Antibody changes against a Geminicoccus cupin domain-containing protein

The target, a cupin domain-containing protein from Geminicoccus: MTNPRPQAFDPDLAIPPEGEATLEGYASDDGVLTTGTWTHAGGRLSAEFAYDEVCILLSGHVRLTDHSGYTAEFKAGETFVIPKGFKGTWETIEPVLKHYVIFDPSRKTS

The starting antibody Fv, with heavy and light chains each numbered sequentially: VH: QVQLQQSGAELVRPGTSVKVSCKASGYTFKYDVMQWIKQRPGQGLEWIGVIFSDYDLTDYNANFKGKATLTADKSSSIVYMQLSSLTSDDSAVYFCARGLGDDLFIFAYWGQGTTLTVSS VL: DVVMTQTPLSLPVSLGDQASISCSSSQSLLSPMFPTFLHWYLQKPGQSPKLLIYKVSNRYSGVPDRFSGSGSGTYFTLKISRVEAEDLGVYFCSQALYIPPTFGGGTKLEIK

Predicted structure:
């Protein structure tokens, strides 16, 4: 067996002219920690996060609004956390390229 | 028991405005959030918009921007929808509604509806 | 906006029959990141709509287990295993992944 080795996130996922796309990266053996890259061209989506997610926003502009009306915005260069249980809307104001890190203990495999 | 009580039917002339109310009662809501939905006679349903009273935030379907204005009186738990520059296309039943728990667009609670008739 | 198309427009049944209502969307409701926000409502004559099924297959509180929902992507089905008189009315599907949420045109369930 080879030693585990570091790997970079892939920054080159193209943003399609519409819709969203995902390129999966690393996954721990038990599935609890996963990483990847996500793109979204624009528009408003209903959002529900059943896990904690760290978002590293490489390009774009997003607005998140929760079920109470609380609103937060993030732009290229920012890193933010969406905590488990967030429900609301995700608005992609400018096309998004983001790296993500997901922590989800419910995915644990033995 | 959750109840959403809407104001009564309206008969109005074209070019005027009307204001419909919706009062929540019978349960303490976690948030002051209210949705509005239009139903034309014999037709489907169309989402108008939402008001988040706690943050004085509104969000509208593009088809209703400039037509509908949502406001709230936080002290009385009453939400209002004003419709302006009325035409016959605005004749419909209008519902206020609320989401299921924290889900904004799973419409679990509905008012009884307010019939608006716009006639010359 | 996402167009929701229901078939049939009218569904005549006898009490005790199985009924099946279809709903299709102009865009896929399958998201790599978010749940499938596809919901079903029943509007009885002279009443407001009432929630039946949310997120494809989850029955709302108080909804009998003779109602079931299924589907994925662009095609969804509501089934009633044994139609009762209280089930008559107009059924609407709704998508809420894309904002604005949109509704189907309705399917009237009525006695033959």
């Amino acid at each position: 067996m080879t030693n585990p080795r570091p790997q970079a996130f892939d920054p080159d996922l193209a943003i399609p002219p519409e819709g969203e796309a995902t390129l999966e990266g690393y996954a721990s053996d038990d599935g609890v920690l996963t990483t990847g890259t996500w793109t979204h061209a624009g528009g408003r989506l209903s959002a529900e996060f059943a896990y904690d997610e760290v978002c590293i926003l490489l390009s774009g502009h997003v607005r998140l609004t929760d079920h109470s009306g609380y609103t937060a915005e993030f732009k290229a260069g920012e890193t933010f956390v969406i905590p488990k249980g967030f429900k609301g809307t995700w608005e992609t104001i400018e096309p998004v390229l983001k790296h993500y890190v997901i922590f989800d203990p419910s995915r644990k495999t033995s | 028991q959750v109840q959403l009580q809407q104001s009564g039917a309206e008969l109005v002339r074209p070019g005027t405005s009307v204001k419909v109310s919706c009062k929540a009662s019978g349960y303490t809501f976690k948030y002051d959030v209210m949705q509005w939905i239009k139903q034309r006679p014999g037709q489907g349903l169309e989402w108008i918009g939402v008001i988040f009273s706690d943050y004085d935030l509104t969000d509208y379907n593009a088809n209703f921007k400039g037509k509908a204005t949502l406001t709230a009186d936080k002290s009385s738990s009453i939400v209002y929808m004003q419709l302006s520059s009325l035409t016959s296309d605005d004749s419909a039943v209008y519902f206020c509604a609320r989401g299921l728990g924290d889900d904004l667009f799973i419409f679990a609670y509905w008012g009884q509806g307010t019939t608006l008739t716009v006639s010359s | 906006d996402v167009v929701m198309t229901q078939t049939p427009l009218s569904l005549p049944v006898s009490l005790g029959d199985q009924a099946s209502i279809s709903c299709s969307s102009s865009q896929s409701l399958l998201s790599p990141m978010f749940p499938t926000f596809l919901h079903w409502y029943l509007q009885k004559p002279g009443q407001s709509p009432k929630l039946l099924i949310y997120k494809v297959s989850n029955r709302y509180s108080g909804v009998p287990d003779r109602f079931s929902g299924s589907g994925s992507g662009t095609y969804f089905t509501l089934k009633i295993s044994r139609v009762e008189a209280e089930d008559l009315g107009v059924y609407f599907c709704s998508q809420a992944l894309y904002i604005p949420p949109t509704f189907g045109g309705g399917t009237k369930l009525e006695i033959k």

All structures and shifts in binding described here were computed from modelled interfaces, not measured.

Design 1. There was reason to expect that light L97P, in CDR-L3, made binding much weaker than in the starting antibody, the first baseline. Leucine had rested against target L45 while its backbone hydrogen-bonded to that of target S46. The variant could not be placed reliably, so its contacts were unknown. Proline lacks an amide hydrogen and restricts backbone shape, either of which could have disrupted that pairing. Leucine stayed.

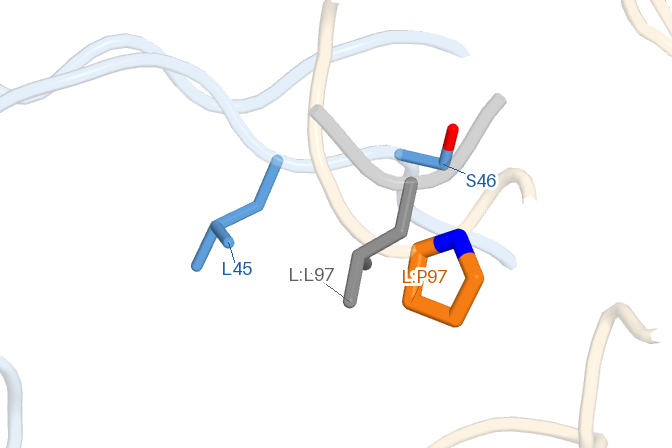
Light L97P beside target L45 and S46, with the old side chain gray, the new one orange and target residues blue. These views use one predicted model apiece and draw its polar contacts as dashes; the discussion ignores those that don't recur across predictions.

Design 2. Heavy Y55D, in CDR-H2, appeared to impair predicted binding. The tyrosine had lain across target S68, G69 and Y70, whereas aspartate only grazed S68 and G69. A short, charged side chain was probably a poor substitute for a broad ring on this uncharged patch. The baseline kept its tyrosine.

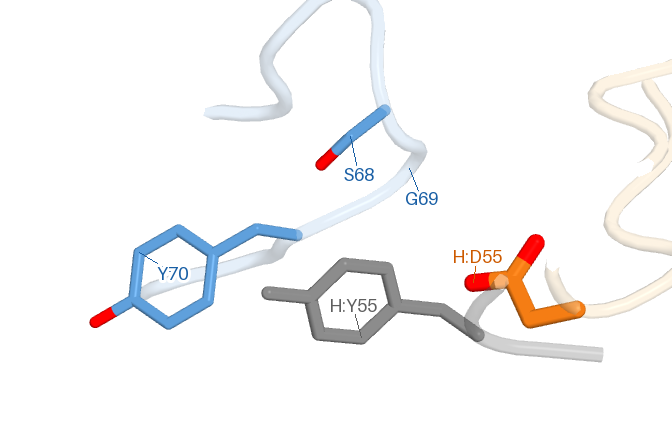
Heavy Y55D with target S68, G69 and Y70.

Design 3. With heavy L104V, in CDR-H3, binding was likely to be poorer, according to the model. Both leucine and valine sat against target H67, while nearby heavy D102 traded its packing on that histidine for a backbone hydrogen bond. These contacts did not clearly explain the decline, although the shorter valine may have filled the space less well. The change was dropped.

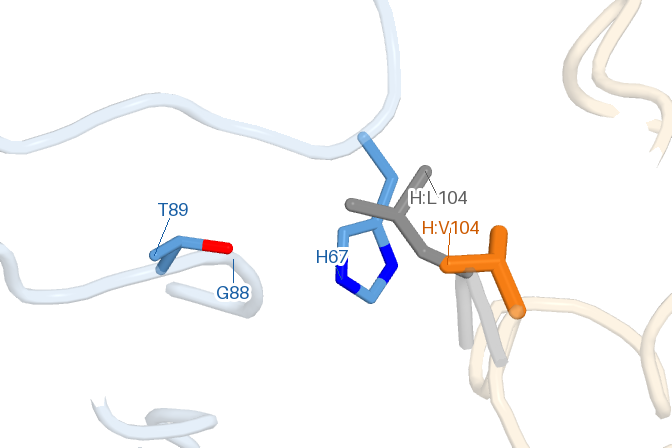
Heavy L104V near target H67, G88 and T89.

Design 4. In silico, the affinity of the heavy F52K variant was on par with the baseline. The CDR-H2 phenylalanine had covered target S68 and G69, while lysine merely brushed target D66 and H67, forming no salt bridge. Heavy Y55 lost its packing on target G69 and Y70, heavy D102 again swapped packing for a backbone hydrogen bond to target H67, and light P32 gained contact with target W38. Gains and losses may have offset each other. Phenylalanine was retained.

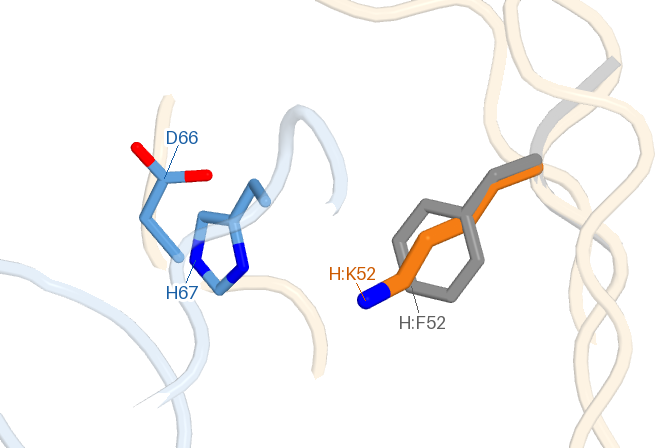
Heavy F52K with target D66 and H67, the old binder laid onto the new pose.

Design 5. Predicted affinity decreased from the baseline following heavy Y31T, in CDR-H1. Tyrosine had hydrogen-bonded to target H67 and leaned on both H67 and S68, but threonine made no lasting contact. Heavy F52 also came away from target S68 and G69, and heavy Y55 from G69, although light P32 picked up target W38. The lost hydrogen bond and the loosening of neighboring rings could each have contributed. The baseline was unchanged.

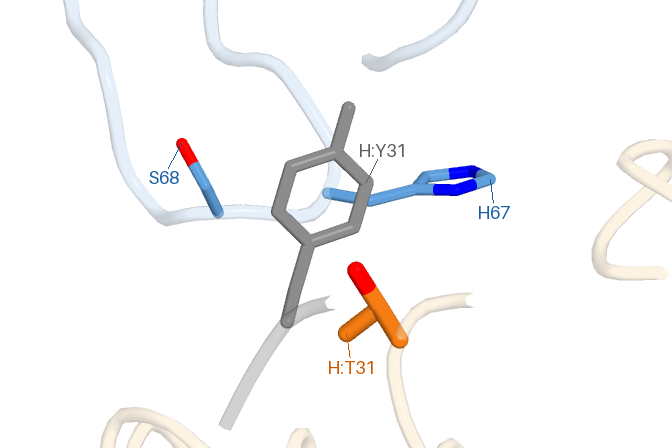
Heavy Y31T beside target H67 and S68.

Design 6. The model gave reason to expect that light Y98F, in CDR-L3, made binding stronger. Either ring packed against target L45, so the contacts alone did not account for the gain. Removing a hydroxyl that had no hydrogen bond to the target may have suited the nonpolar surroundings of that leucine. This design became the baseline.

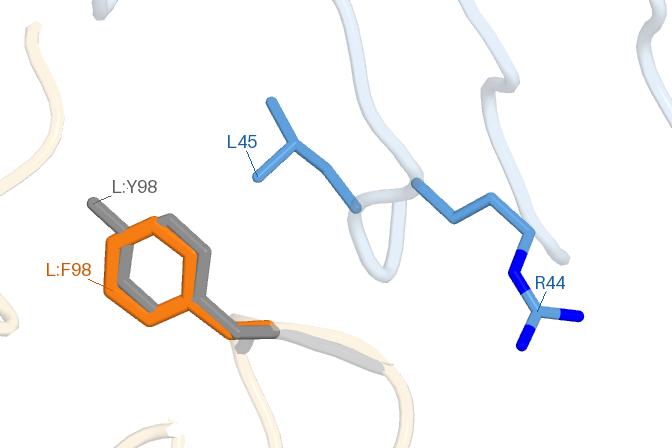
Light Y98F with target R44 and L45.

Design 7. Heavy Y31T, now made alongside light F98, appeared to have little effect on predicted binding. In this baseline the tyrosine touched target H67 and S68 without a hydrogen bond, and threonine preserved the S68 contact. There was perhaps less to lose than in design 5, a reminder that the same change can fare differently in different backgrounds. It was not carried forward.

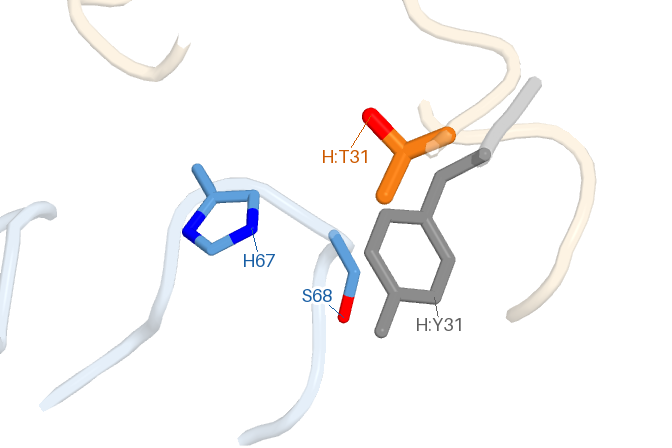
Heavy Y31T in the light F98 background, with target H67 and S68.

Design 8. If light M33R was made in CDR-L1, modelled binding was likely to be better. Methionine had nestled against target W38, F49 and W90. Arginine kept the W38 contact and formed a salt bridge with target E53, though it also approached the positive target K98. Elsewhere, light F34 gained packing on target E48, heavy D102 and D103 lost theirs on target K87, and light S31 lost its hydrogen bond to target E20. The salt bridge plausibly outweighed the costs, with arginine's long stem still offering some surface to the tryptophan. Light R33 joined the baseline.

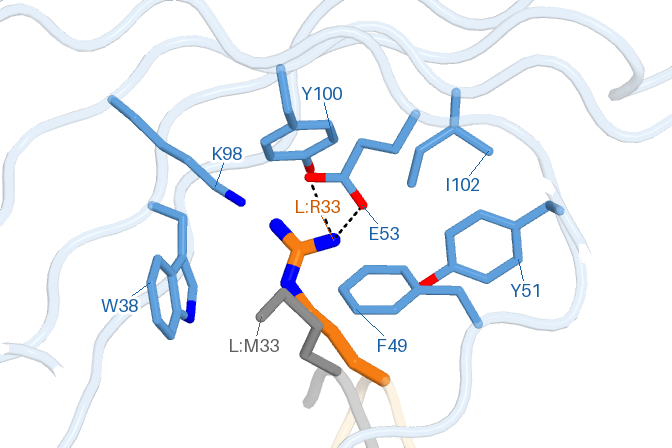
Light M33R among target W38, F49, Y51, E53 and K98.

Design 9. The computed affinity of the light P32G variant matched that of the baseline. This CDR-L1 proline had scarcely reached target E20 and T22. Glycine made a backbone hydrogen bond to E20, and heavy D102 regained packing on target K87. The extra flexibility of glycine may have cancelled any benefit, since a floppier loop costs more to order on binding. Proline stayed.

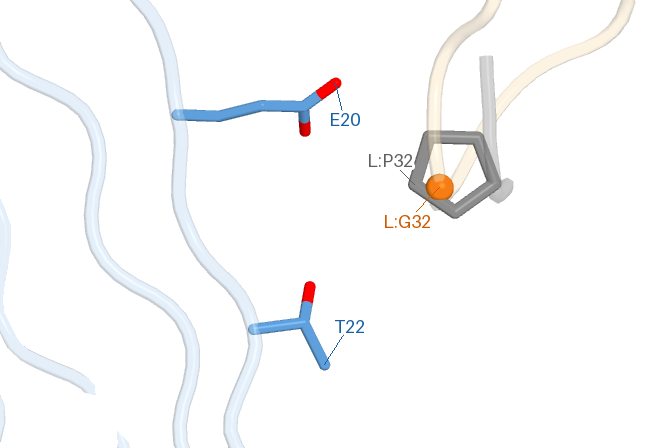
Light P32G near target E20 and T22.

Design 10. Following light P35M, also in CDR-L1, predicted affinity fell below the baseline. Methionine lay against target E48 just as proline had. However, light F34 shifted its packing from target E48 to L45, and light S31 recovered its hydrogen bond to target E20. The contacts gave no clear cause, but proline may have helped hold the loop in a favorable shape. The change was discarded.

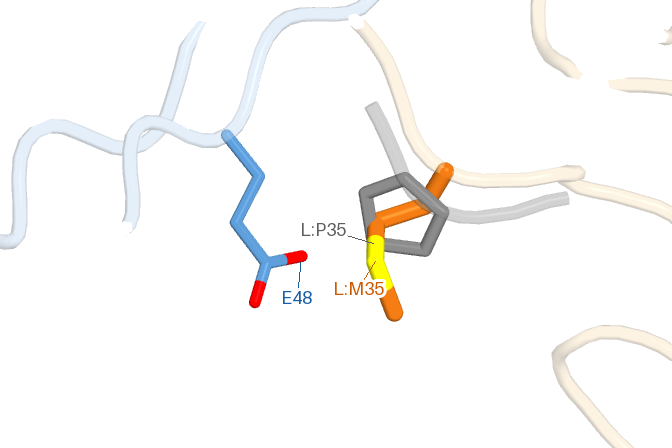
Light P35M beside target E48.

Design 11. Stronger binding was expected from light L97Y. Tyrosine preserved both of leucine's interactions, the packing on target L45 and the backbone pairing with target S46, and added a hydrogen bond to target E20. The gain probably came from a side chain long enough to offer a hydroxyl to the glutamate without disturbing the backbone. This design became the baseline, now carrying light R33, Y97 and F98.

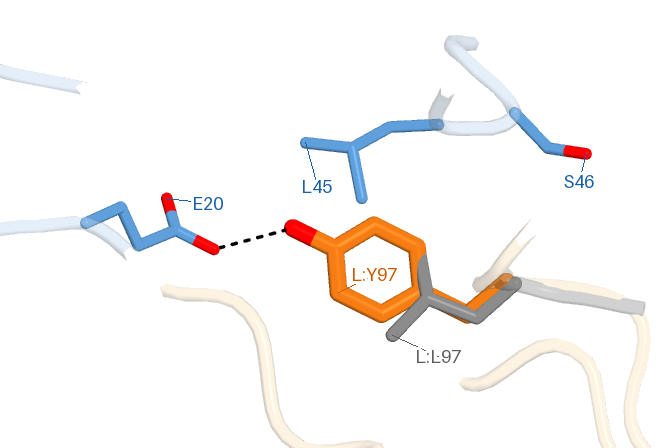
Light L97Y with target E20, L45 and S46.

Design 12. Light Y97W appeared to impair predicted binding severely. Tyrosine had engaged target E20, L45 and S46, but the tryptophan variant yielded no trustworthy arrangement of the complex, leaving the cause uncertain. Loss of the hydroxyl alone seemed insufficient, because leucine had been tolerated without one. The wider double ring may not have fitted beside the paired backbones. Tyrosine was kept.

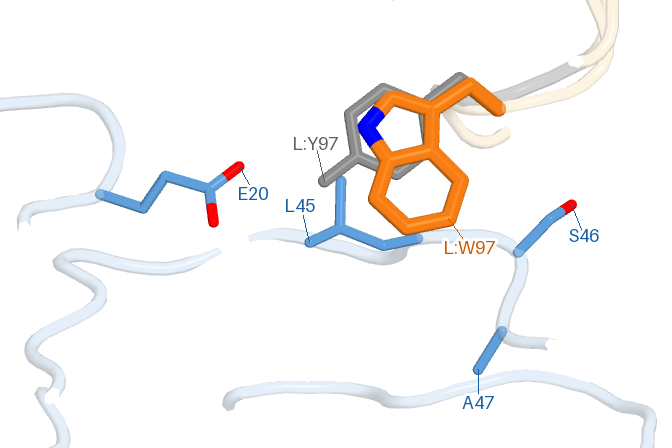
Light Y97W with target E20, L45, S46 and A47, the variant laid onto the earlier design's pose.

Design 13. With heavy Y31L, binding was predicted to be comparable to the baseline. Tyrosine had rested on target H67 and S68, again without a hydrogen bond, while leucine held no consistent contact. Together with design 7, this suggested that packing alone at this position contributed little. The baseline stood.

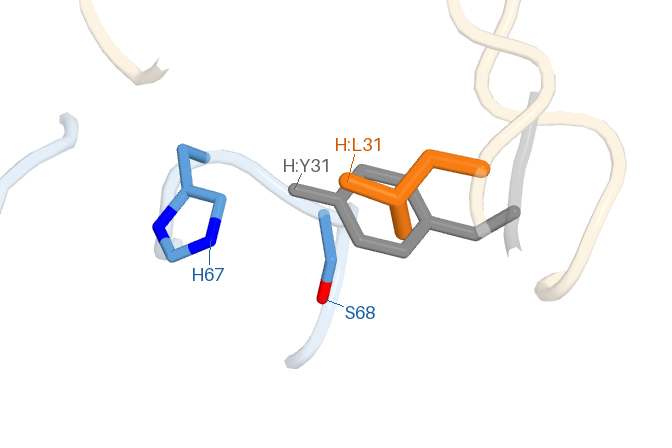
Heavy Y31L near target H67 and S68.

Design 14. In silico, the light I99Y variant's affinity declined relative to the baseline. The CDR-L3 isoleucine had fitted against target R44, L45 and T89. Tyrosine kept the backbone hydrogen bond and packing with R44 but lost L45 and T89. A compact, branched side chain apparently suited this spot better than a long, flat one, and isoleucine remained.

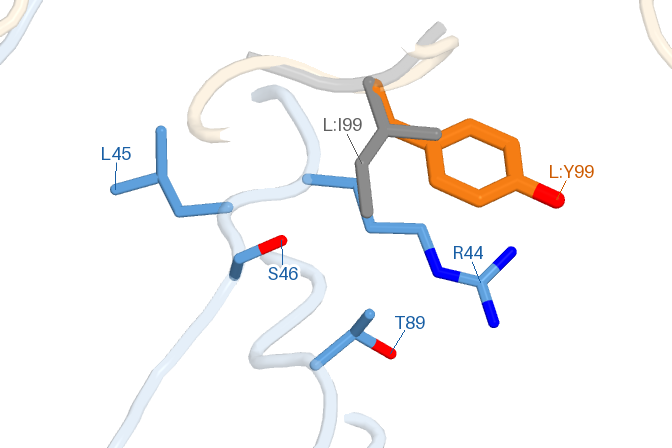
Light I99Y with target R44, L45, S46 and T89.

Design 15. Predicted affinity was maintained at about the baseline level following heavy V33N, in CDR-H1. Valine had made only glancing contact with target H67 and S68. Asparagine hydrogen-bonded to the backbone of H67, while heavy Y31 lost its packing on that residue. The new bond may only have repaid the cost of taking a polar group out of water. The change was not adopted.

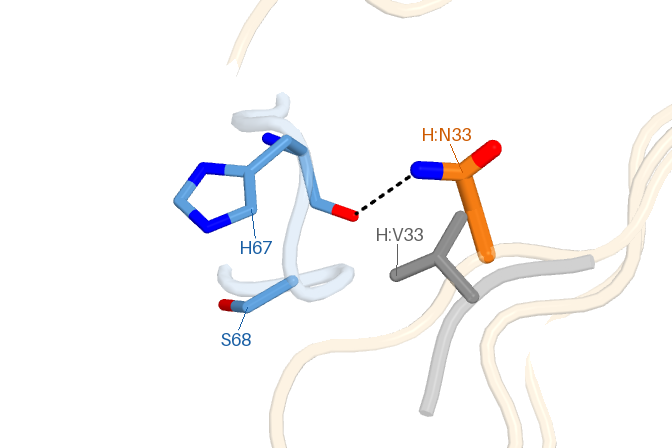
Heavy V33N beside target H67 and S68.

The best antibody overall was design 11, which combined light M33R, L97Y and Y98F. It was predicted to bind far better than the starting antibody, with a confidently modelled interface.

Its sequence: VH: QVQLQQSGAELVRPGTSVKVSCKASGYTFKYDVMQWIKQRPGQGLEWIGVIFSDYDLTDYNANFKGKATLTADKSSSIVYMQLSSLTSDDSAVYFCARGLGDDLFIFAYWGQGTTLTVSS VL: DVVMTQTPLSLPVSLGDQASISCSSSQSLLSPRFPTFLHWYLQKPGQSPKLLIYKVSNRYSGVPDRFSGSGSGTYFTLKISRVEAEDLGVYFCSQAYFIPPTFGGGTKLEIK

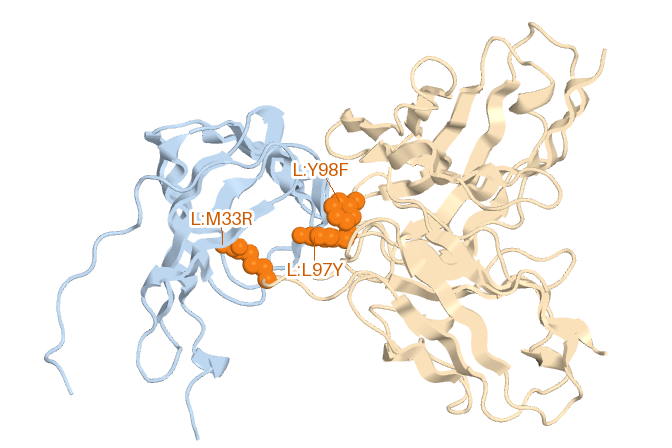
The whole final complex, with the target pale blue, the binder pale orange and the side chains that differ from the start as orange spheres.

For this target, the predictions favored a light CDR-L3 whose backbone bonded to target R44 and S46, with side chains gathered around target L45. The preferred residues were tyrosine at light 97 to reach target E20, phenylalanine at light 98, and a branched isoleucine at light 99. In CDR-L1, they favored arginine at light 33 to pair with target E53, and proline at light 35. Salt bridges from heavy D59, heavy D103 and light K55 to target R44, K87 and E48, respectively, were present in both the starting and final models, though never tested.

On the target's H67 to Y70 stretch, the predictions favored keeping the ring of heavy Y55 and the reach of heavy L104. Heavy 33, heavy 52 and light 32 each tolerated the one change tried, while heavy 31 was tolerant only in backgrounds where its hydrogen bond was already absent. The choices to avoid were proline or tryptophan at light 97 above all, then tyrosine at light 99, methionine at light 35, aspartate at heavy 55 and valine at heavy 104. A new hydrogen bond did not guarantee better predicted binding, and was most promising when it came with the existing packing and backbone pairing intact.